The target was the septum formation protein Maf from Rhodobacterales.

Target sequence: MLCADTTVALGRRILGKPADEAEARRFLDLLSGRRHRVYTAVAVKTGDTIRERLVESRVRMKPLFPTERDGYLATGDWQGKAGGYSIQGPAGAFIPWISGSYTAIVGLPMAETAQLLQAAGLRIWGAA

Starting nanobody (VHH) binder, numbered sequentially along the chain: EVQLVESGGGLVQPGGSLRLSCAASGGTSSSSDTGWFRQAPGKEREFVAAIRWRDGSTAYADSVKGRFTISADNSKNTAYLQMNSLKPEDTAVYYCAKIDGIDSDDWGQGTLVTVSS

This is the structural model for those sequences.
Amino acid sequence: MLCADTTVALGRRILGKPADEAEARRFLDLLSGRRHRVYTAVAVKTGDTIRERLVESRVRMKPLFPTERDGYLATGDWQGKAGGYSIQGPAGAFIPWISGSYTAIVGLPMAETAQLLQAAGLRIWGAA
Amino acid sequence: EVQLVESGGGLVQPGGSLRLSCAASGGTSSSSDTGWFRQAPGKEREFVAAIRWRDGSTAYADSVKGRFTISADNSKNTAYLQMNSLKPEDTAVYYCAKIDGIDSDDWGQGTLVTVSS
């Protein structure tokens, strides 16, 4: 069993999945021109054993001009995304810098996940 | 090397006005968008306003919309931040920077704005 969960934080504020376009706009206005944190928890359960990691990444979003913000919202890519954006989609154009794990920011920290799977006895590269 | 120098800070009463200047040297600001940022003691640096030199479009943080106006004079390589209706919460060191080239180490000394009675 493999599970992951991603949280976007701006200071003490948690930005979940926006309920509508207006909330997504508000999230983008909050993130605009600031650095925020992305926390991704991943857990692997085998039998009664749980192996887990918490991965912190930092993301800088450039200041967003109204045409950029509104153009991104019009794509619909914000839907279902913590913080109102996906770095893997068009919002990547707004992200000049990250510190940490790109795959964790996307939603599954691949390096850490591979380590947890291997520790659980799974072969992930070729034949045993 | 392009250097940005902030000026125009000072002490002002609530409701007052100040105009900050961001002068560029060693290059042209028309190749990069210019922004204003601020940092109050004990807080993270936050975005205030930006101007895109090529088309003149502007962006503002919600906390300053309607009170602050960013403008630019390409002939002087200078961006301005007109701050009206100042509040004590606007007290901070104000920095200008190129938006597309912001590094964590490129900030100048800034200009202090204090809003106090």

All structures and effects on binding described here were computed, and none was checked by experiment.

The first step mutated binder Ile51 to Glu in CDR2, and predicted affinity was lower than for the starting design. Ile51 had only grazed target Phe65, and the variant could not be placed reliably on the target. So slight a contact did not explain the loss, although the isoleucine may have supported the nanobody's own fold. The starting design remained the running best.

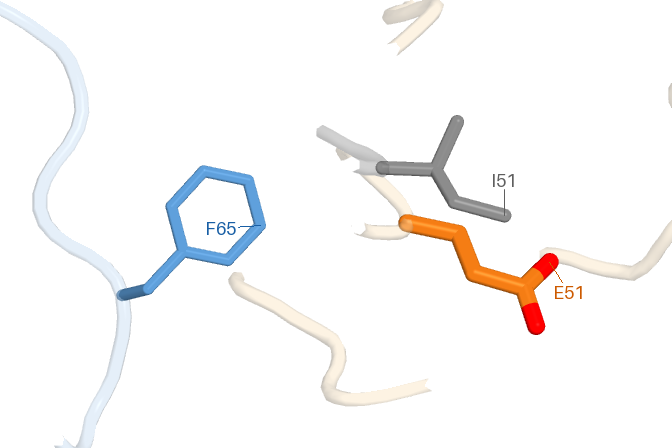
Binder Ile51 to Glu beside target Phe65, with the old side chain in gray, the new one in orange and target residues in blue. These views use one predicted model apiece and draw its polar contacts as dashes; the description keeps to bonds found in a majority of the models.

Binder Ser57 to Glu, also in CDR2, was predicted to stabilize the complex and was carried forward. Serine had scarcely reached target Phe65, whereas glutamate lay against target Phe65, Pro66 and Thr67 and hydrogen-bonded to both the backbone and side chain of Thr67. Its length probably brought a good hydrogen-bond acceptor within range, outweighing the loss of a salt bridge between binder Arg52 and target Glu68.

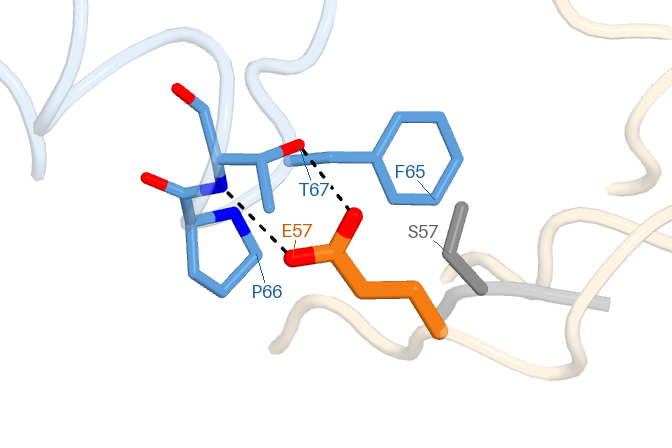
Binder Ser57 to Glu, with target Phe65, Pro66 and Thr67.

Mutating binder Ala59 to Ser in CDR2 was predicted to be harmless but no improvement, and alanine was retained. Serine kept the contact with target Phe65 and added a hydrogen bond to the backbone of target Leu64, while binder Lys65 no longer sat near the like-charged target Arg69. The new bond may only have repaid the cost of removing water from the hydroxyl.

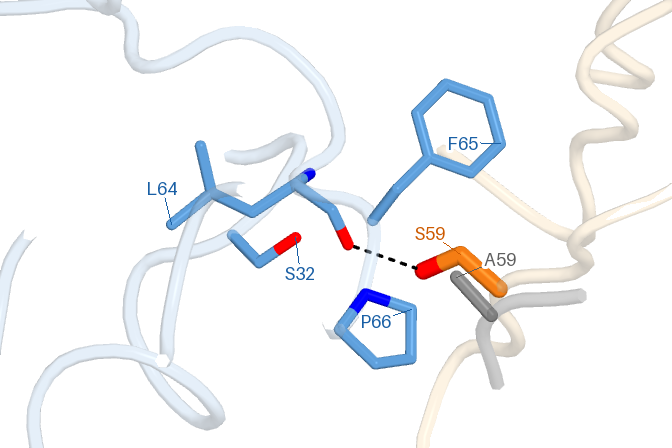
Binder Ala59 to Ser among target Ser32, Leu64, Phe65 and Pro66.

The next step, binder Arg52 to Met in CDR2, scored far below the running best. Arginine had rested on target Phe65 and hydrogen-bonded to target Thr67; with methionine, no dependable binding arrangement emerged. Methionine is also long and flexible but lacks the charged, hydrogen-donating tip, which suggested that nonpolar contact alone was insufficient here.

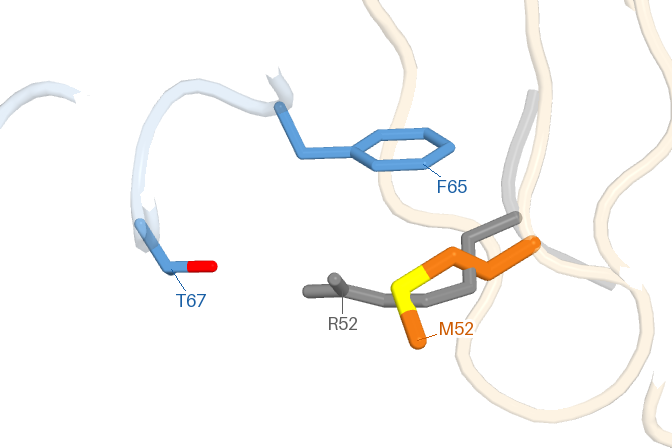
Binder Arg52 to Met near target Phe65 and Thr67.

Binder Glu57 to Ile was computed to be strongly unfavorable, and the position of the nanobody became uncertain. A branched hydrocarbon side chain could not reproduce the hydrogen bonds from glutamate to target Thr67, which probably contributed to the loss.

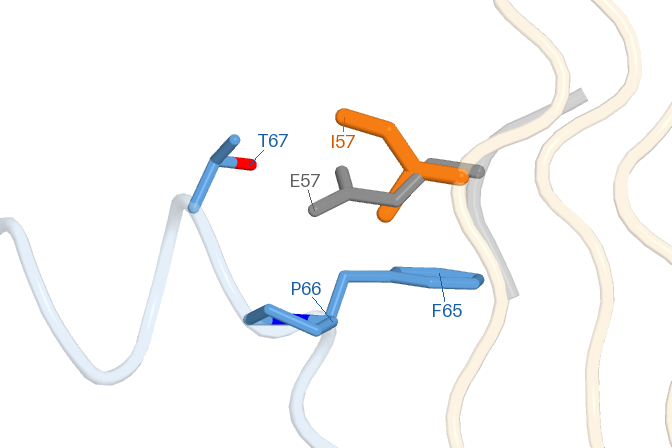
Binder Glu57 to Ile, laid onto the earlier design's pose, with target Phe65, Pro66 and Thr67.

When binder Arg52 to Leu was combined with Ile99 to Leu in CDR3, predicted affinity was much lower. Arg52 had engaged target Phe65 and Thr67, and Ile99 had leaned on target Pro63, but the variant gave no trustworthy complex. The earlier methionine result made loss of arginine a plausible cause, although this step could not separate the mutations.

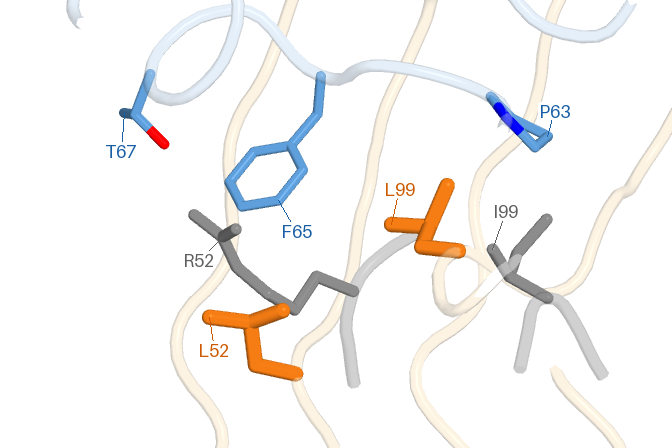
Binder Arg52 to Leu and Ile99 to Leu, with target Pro63, Phe65 and Thr67.

Binder Glu57 to Ala was predicted to be harmful. Alanine only brushed target Phe65, giving up the packing on target Pro66 and Thr67 and the hydrogen bonds to the latter, and binder Asp33 also lost its contact with Phe65. Like the original serine, alanine appeared too short to engage this patch.

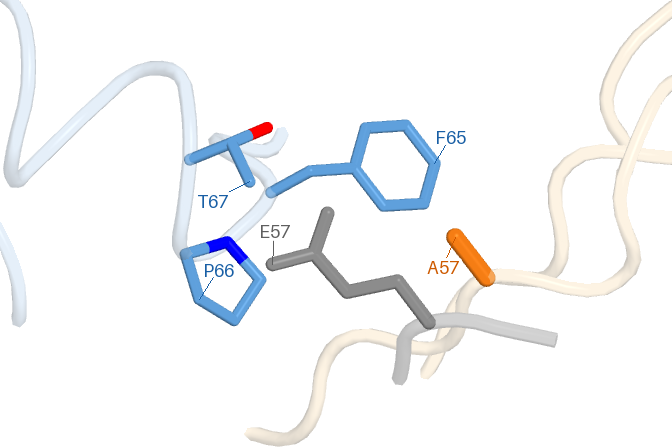
Binder Glu57 to Ala beside target Phe65, Pro66 and Thr67.

In CDR3, binder Ile102 to Leu scored level with the running best and was not adopted. Isoleucine had sat against target Pro63, whereas leucine made a hydrogen bond through its backbone to target Arg60. One interaction seemed to compensate for the other.

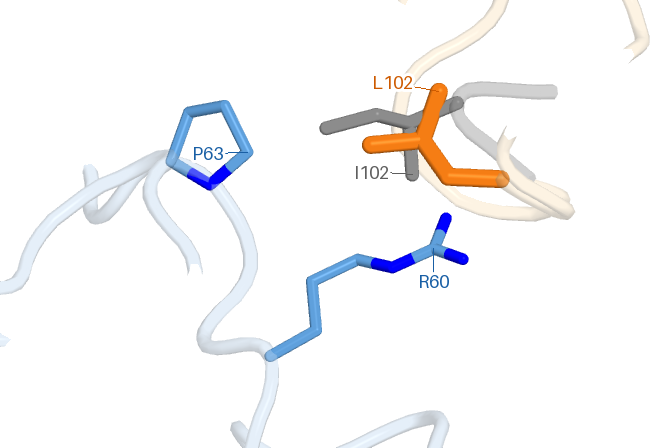
Binder Ile102 to Leu, with target Arg60 and Pro63.

Changing binder Glu57 to Asn was predicted to destabilize the complex greatly, leaving no well-defined binding mode. Asparagine can form hydrogen bonds but is shorter than glutamate and uncharged. The interaction with target Thr67 therefore probably depended on reach, charge or both, beyond simple polarity.

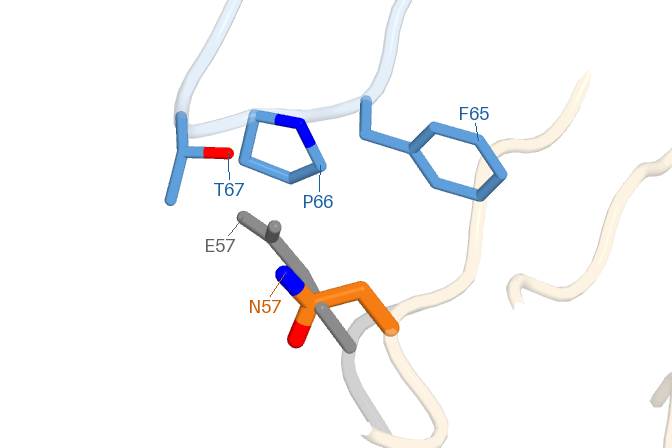
Binder Glu57 to Asn near target Phe65, Pro66 and Thr67.

Binder Ile51 to Pro was computed to be highly unfavorable. The marginal contact of isoleucine with target Phe65 could not account for this, and the variant had no reliable placement. Together with the glutamate result, this suggested a structural role for Ile51, with proline perhaps also distorting the backbone leading into Arg52.

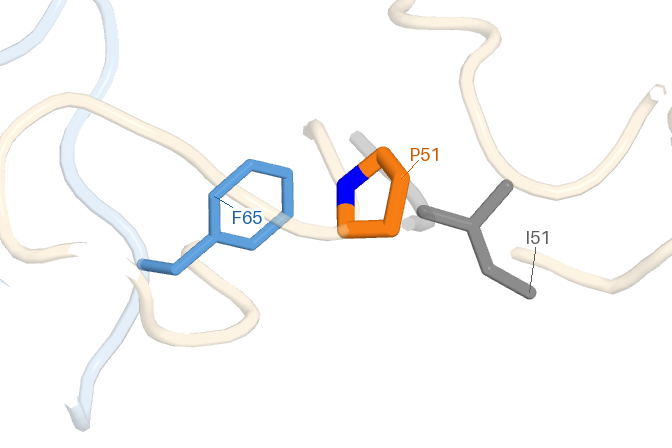
Binder Ile51 to Pro, laid onto the earlier design's pose, with target Phe65.

With binder Ala59 mutated to Gln, predicted affinity was far lower. Alanine had fitted against target Phe65, whereas the glutamine variant could not be positioned with confidence. Since serine had been tolerated, size was a likelier problem than polarity.

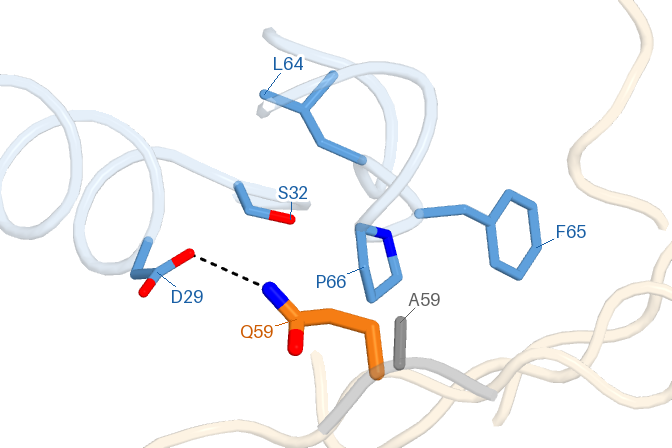
Binder Ala59 to Gln among target Asp29, Ser32, Leu64, Phe65 and Pro66.

Binder Ile99 to Met was computed to be neutral, so the running best was unchanged. Both side chains packed against target Pro63, suggesting that the proline ring accepted nonpolar partners of different shapes.

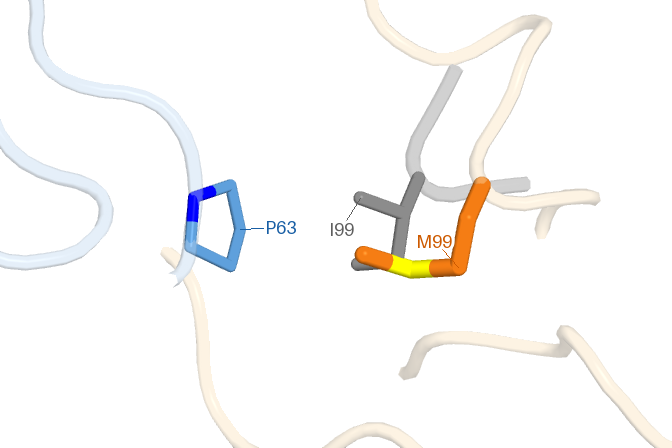
Binder Ile99 to Met beside target Pro63.

The following step paired binder Asp33 to Glu in CDR1 with Ile99 to Thr; it was predicted to be helpful, and both mutations were carried forward. Glu33 kept the contact with target Phe65 and gained a salt bridge to target Lys62, plausibly through its extra length, although it also approached the negative target Glu68. Thr99 preserved the contact with target Pro63. Elsewhere, the like-charge pairings of binder Asp62 with target Asp29 and binder Lys65 with target Arg69 disappeared. A better charge arrangement may have contributed, but neither mutation was tested alone.

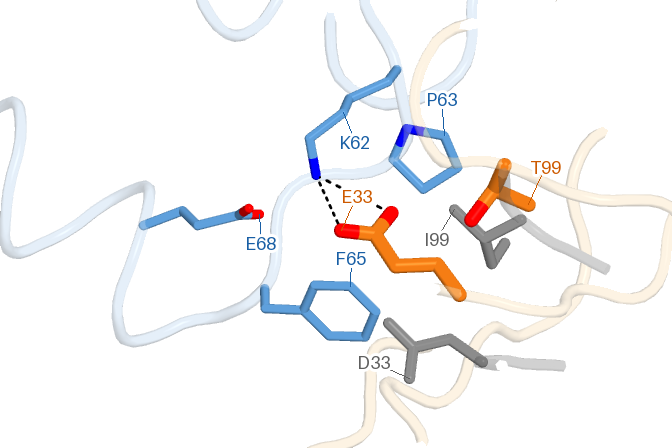
Binder Asp33 to Glu and Ile99 to Thr, with target Lys62, Pro63, Phe65 and Glu68.

Binder Glu57 to Gly, together with Asp100 to Leu in CDR3, scored far below the new running best. Glycine lost the hydrogen bonds to target Thr67 and kept only a glancing contact with target Phe65. Asp100 had hardly reached target Lys62, whereas Leu100 settled on target Pro63 and Phe65. The nanobody shifted, however, losing the Glu33 salt bridge to target Lys62 and the Thr99 contact with target Pro63. The result fitted the other replacements of Glu57, although leucine may have shared the responsibility.

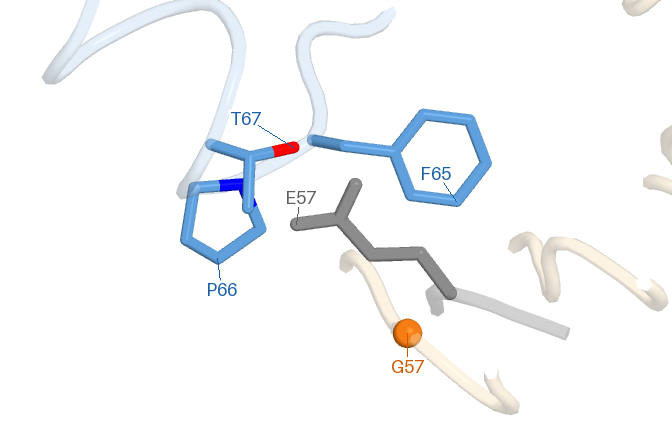
Binder Glu57 to Gly, with target Phe65, Pro66 and Thr67.

In CDR2, binder Ala50 to Asp plus Thr58 to Phe was predicted to be very harmful. Ala50 had lain against target Phe65, Thr58 had skimmed target Phe65 and Pro66, and the variant yielded no credible arrangement. A charge beside the aromatic ring or added bulk at position 58 could have been the cause.

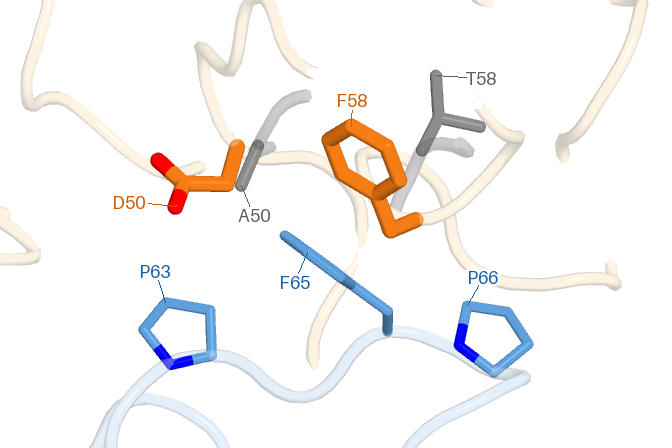
Binder Ala50 to Asp and Thr58 to Phe near target Pro63, Phe65 and Pro66.

Binder Ser104 to Val in CDR3 gave higher predicted affinity and became the running best. Neither residue touched the target consistently, but the nanobody moved. Binder Lys65 gained a salt bridge to target Asp29 while again approaching target Arg69, and the backbone of binder Ile102 hydrogen-bonded to target Arg60. Binder Glu33 lost both its salt bridge to target Lys62 and its proximity to target Glu68, and binder Ala50 came off target Phe65. The effect was presumably indirect, perhaps through the shape of CDR3; the contacts did not establish a cause.

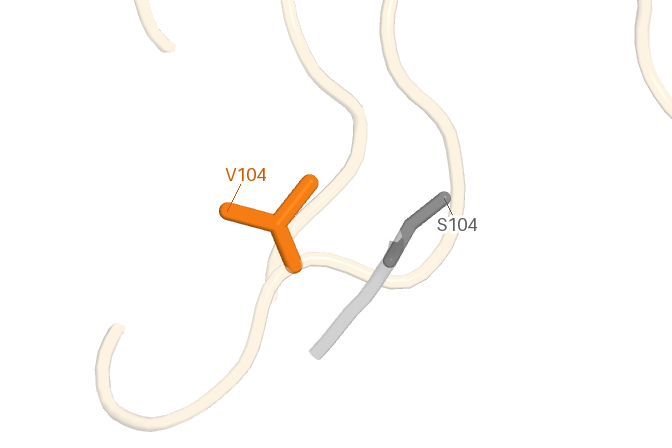
Binder Ser104 to Val, with the old binder laid onto the new pose and no target residue close enough to draw.

This design was the best overall and scored far above the start in the predictions. It carried Asp33 to Glu, Ser57 to Glu, Ile99 to Thr and Ser104 to Val, and its interface was modeled with moderate confidence.

Final sequence: EVQLVESGGGLVQPGGSLRLSCAASGGTSSSSETGWFRQAPGKEREFVAAIRWRDGETAYADSVKGRFTISADNSKNTAYLQMNSLKPEDTAVYYCAKTDGIDVDDWGQGTLVTVSS

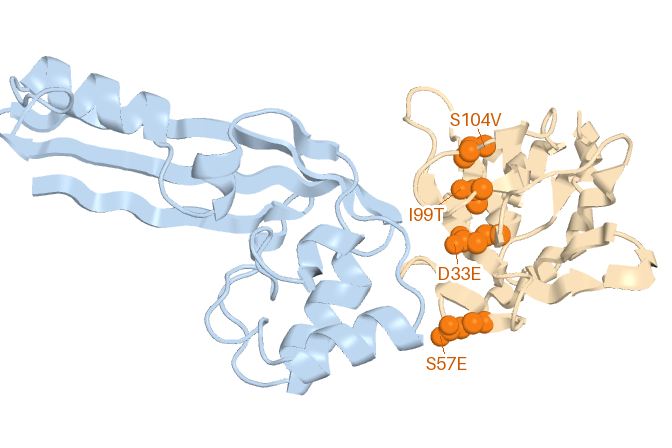
The whole final complex, with the target in pale blue, the binder in pale orange and side chains that differ from the start as orange spheres.

Overall, the predictions favored a binder that surrounded target Phe65 and hydrogen-bonded to nearby Thr67. On the binder, this meant a long, acidic glutamate at 57, arginine at 52 and a small side chain, alanine or serine, at 59, with Glu33 also against the ring. In the final model, the framework added Phe47 on target Gly33 and Pro63, Asp62 against target Leu30 and paired with target Arg26, and Lys65 paired with target Asp29. Binder Ile102 reached target Arg60 and Pro96.

Binder position 99 tolerated isoleucine, methionine or, alongside Glu33, threonine; position 102 also accepted leucine; and valine was favored over serine at 104 without steady target contact. The predictions argued against shorter or nonpolar residues at 57, nonpolar replacements for Arg52, bulk at 59, and glutamate or proline in place of Ile51. Asp50 with Phe58 was also disfavored, though only tested as a pair.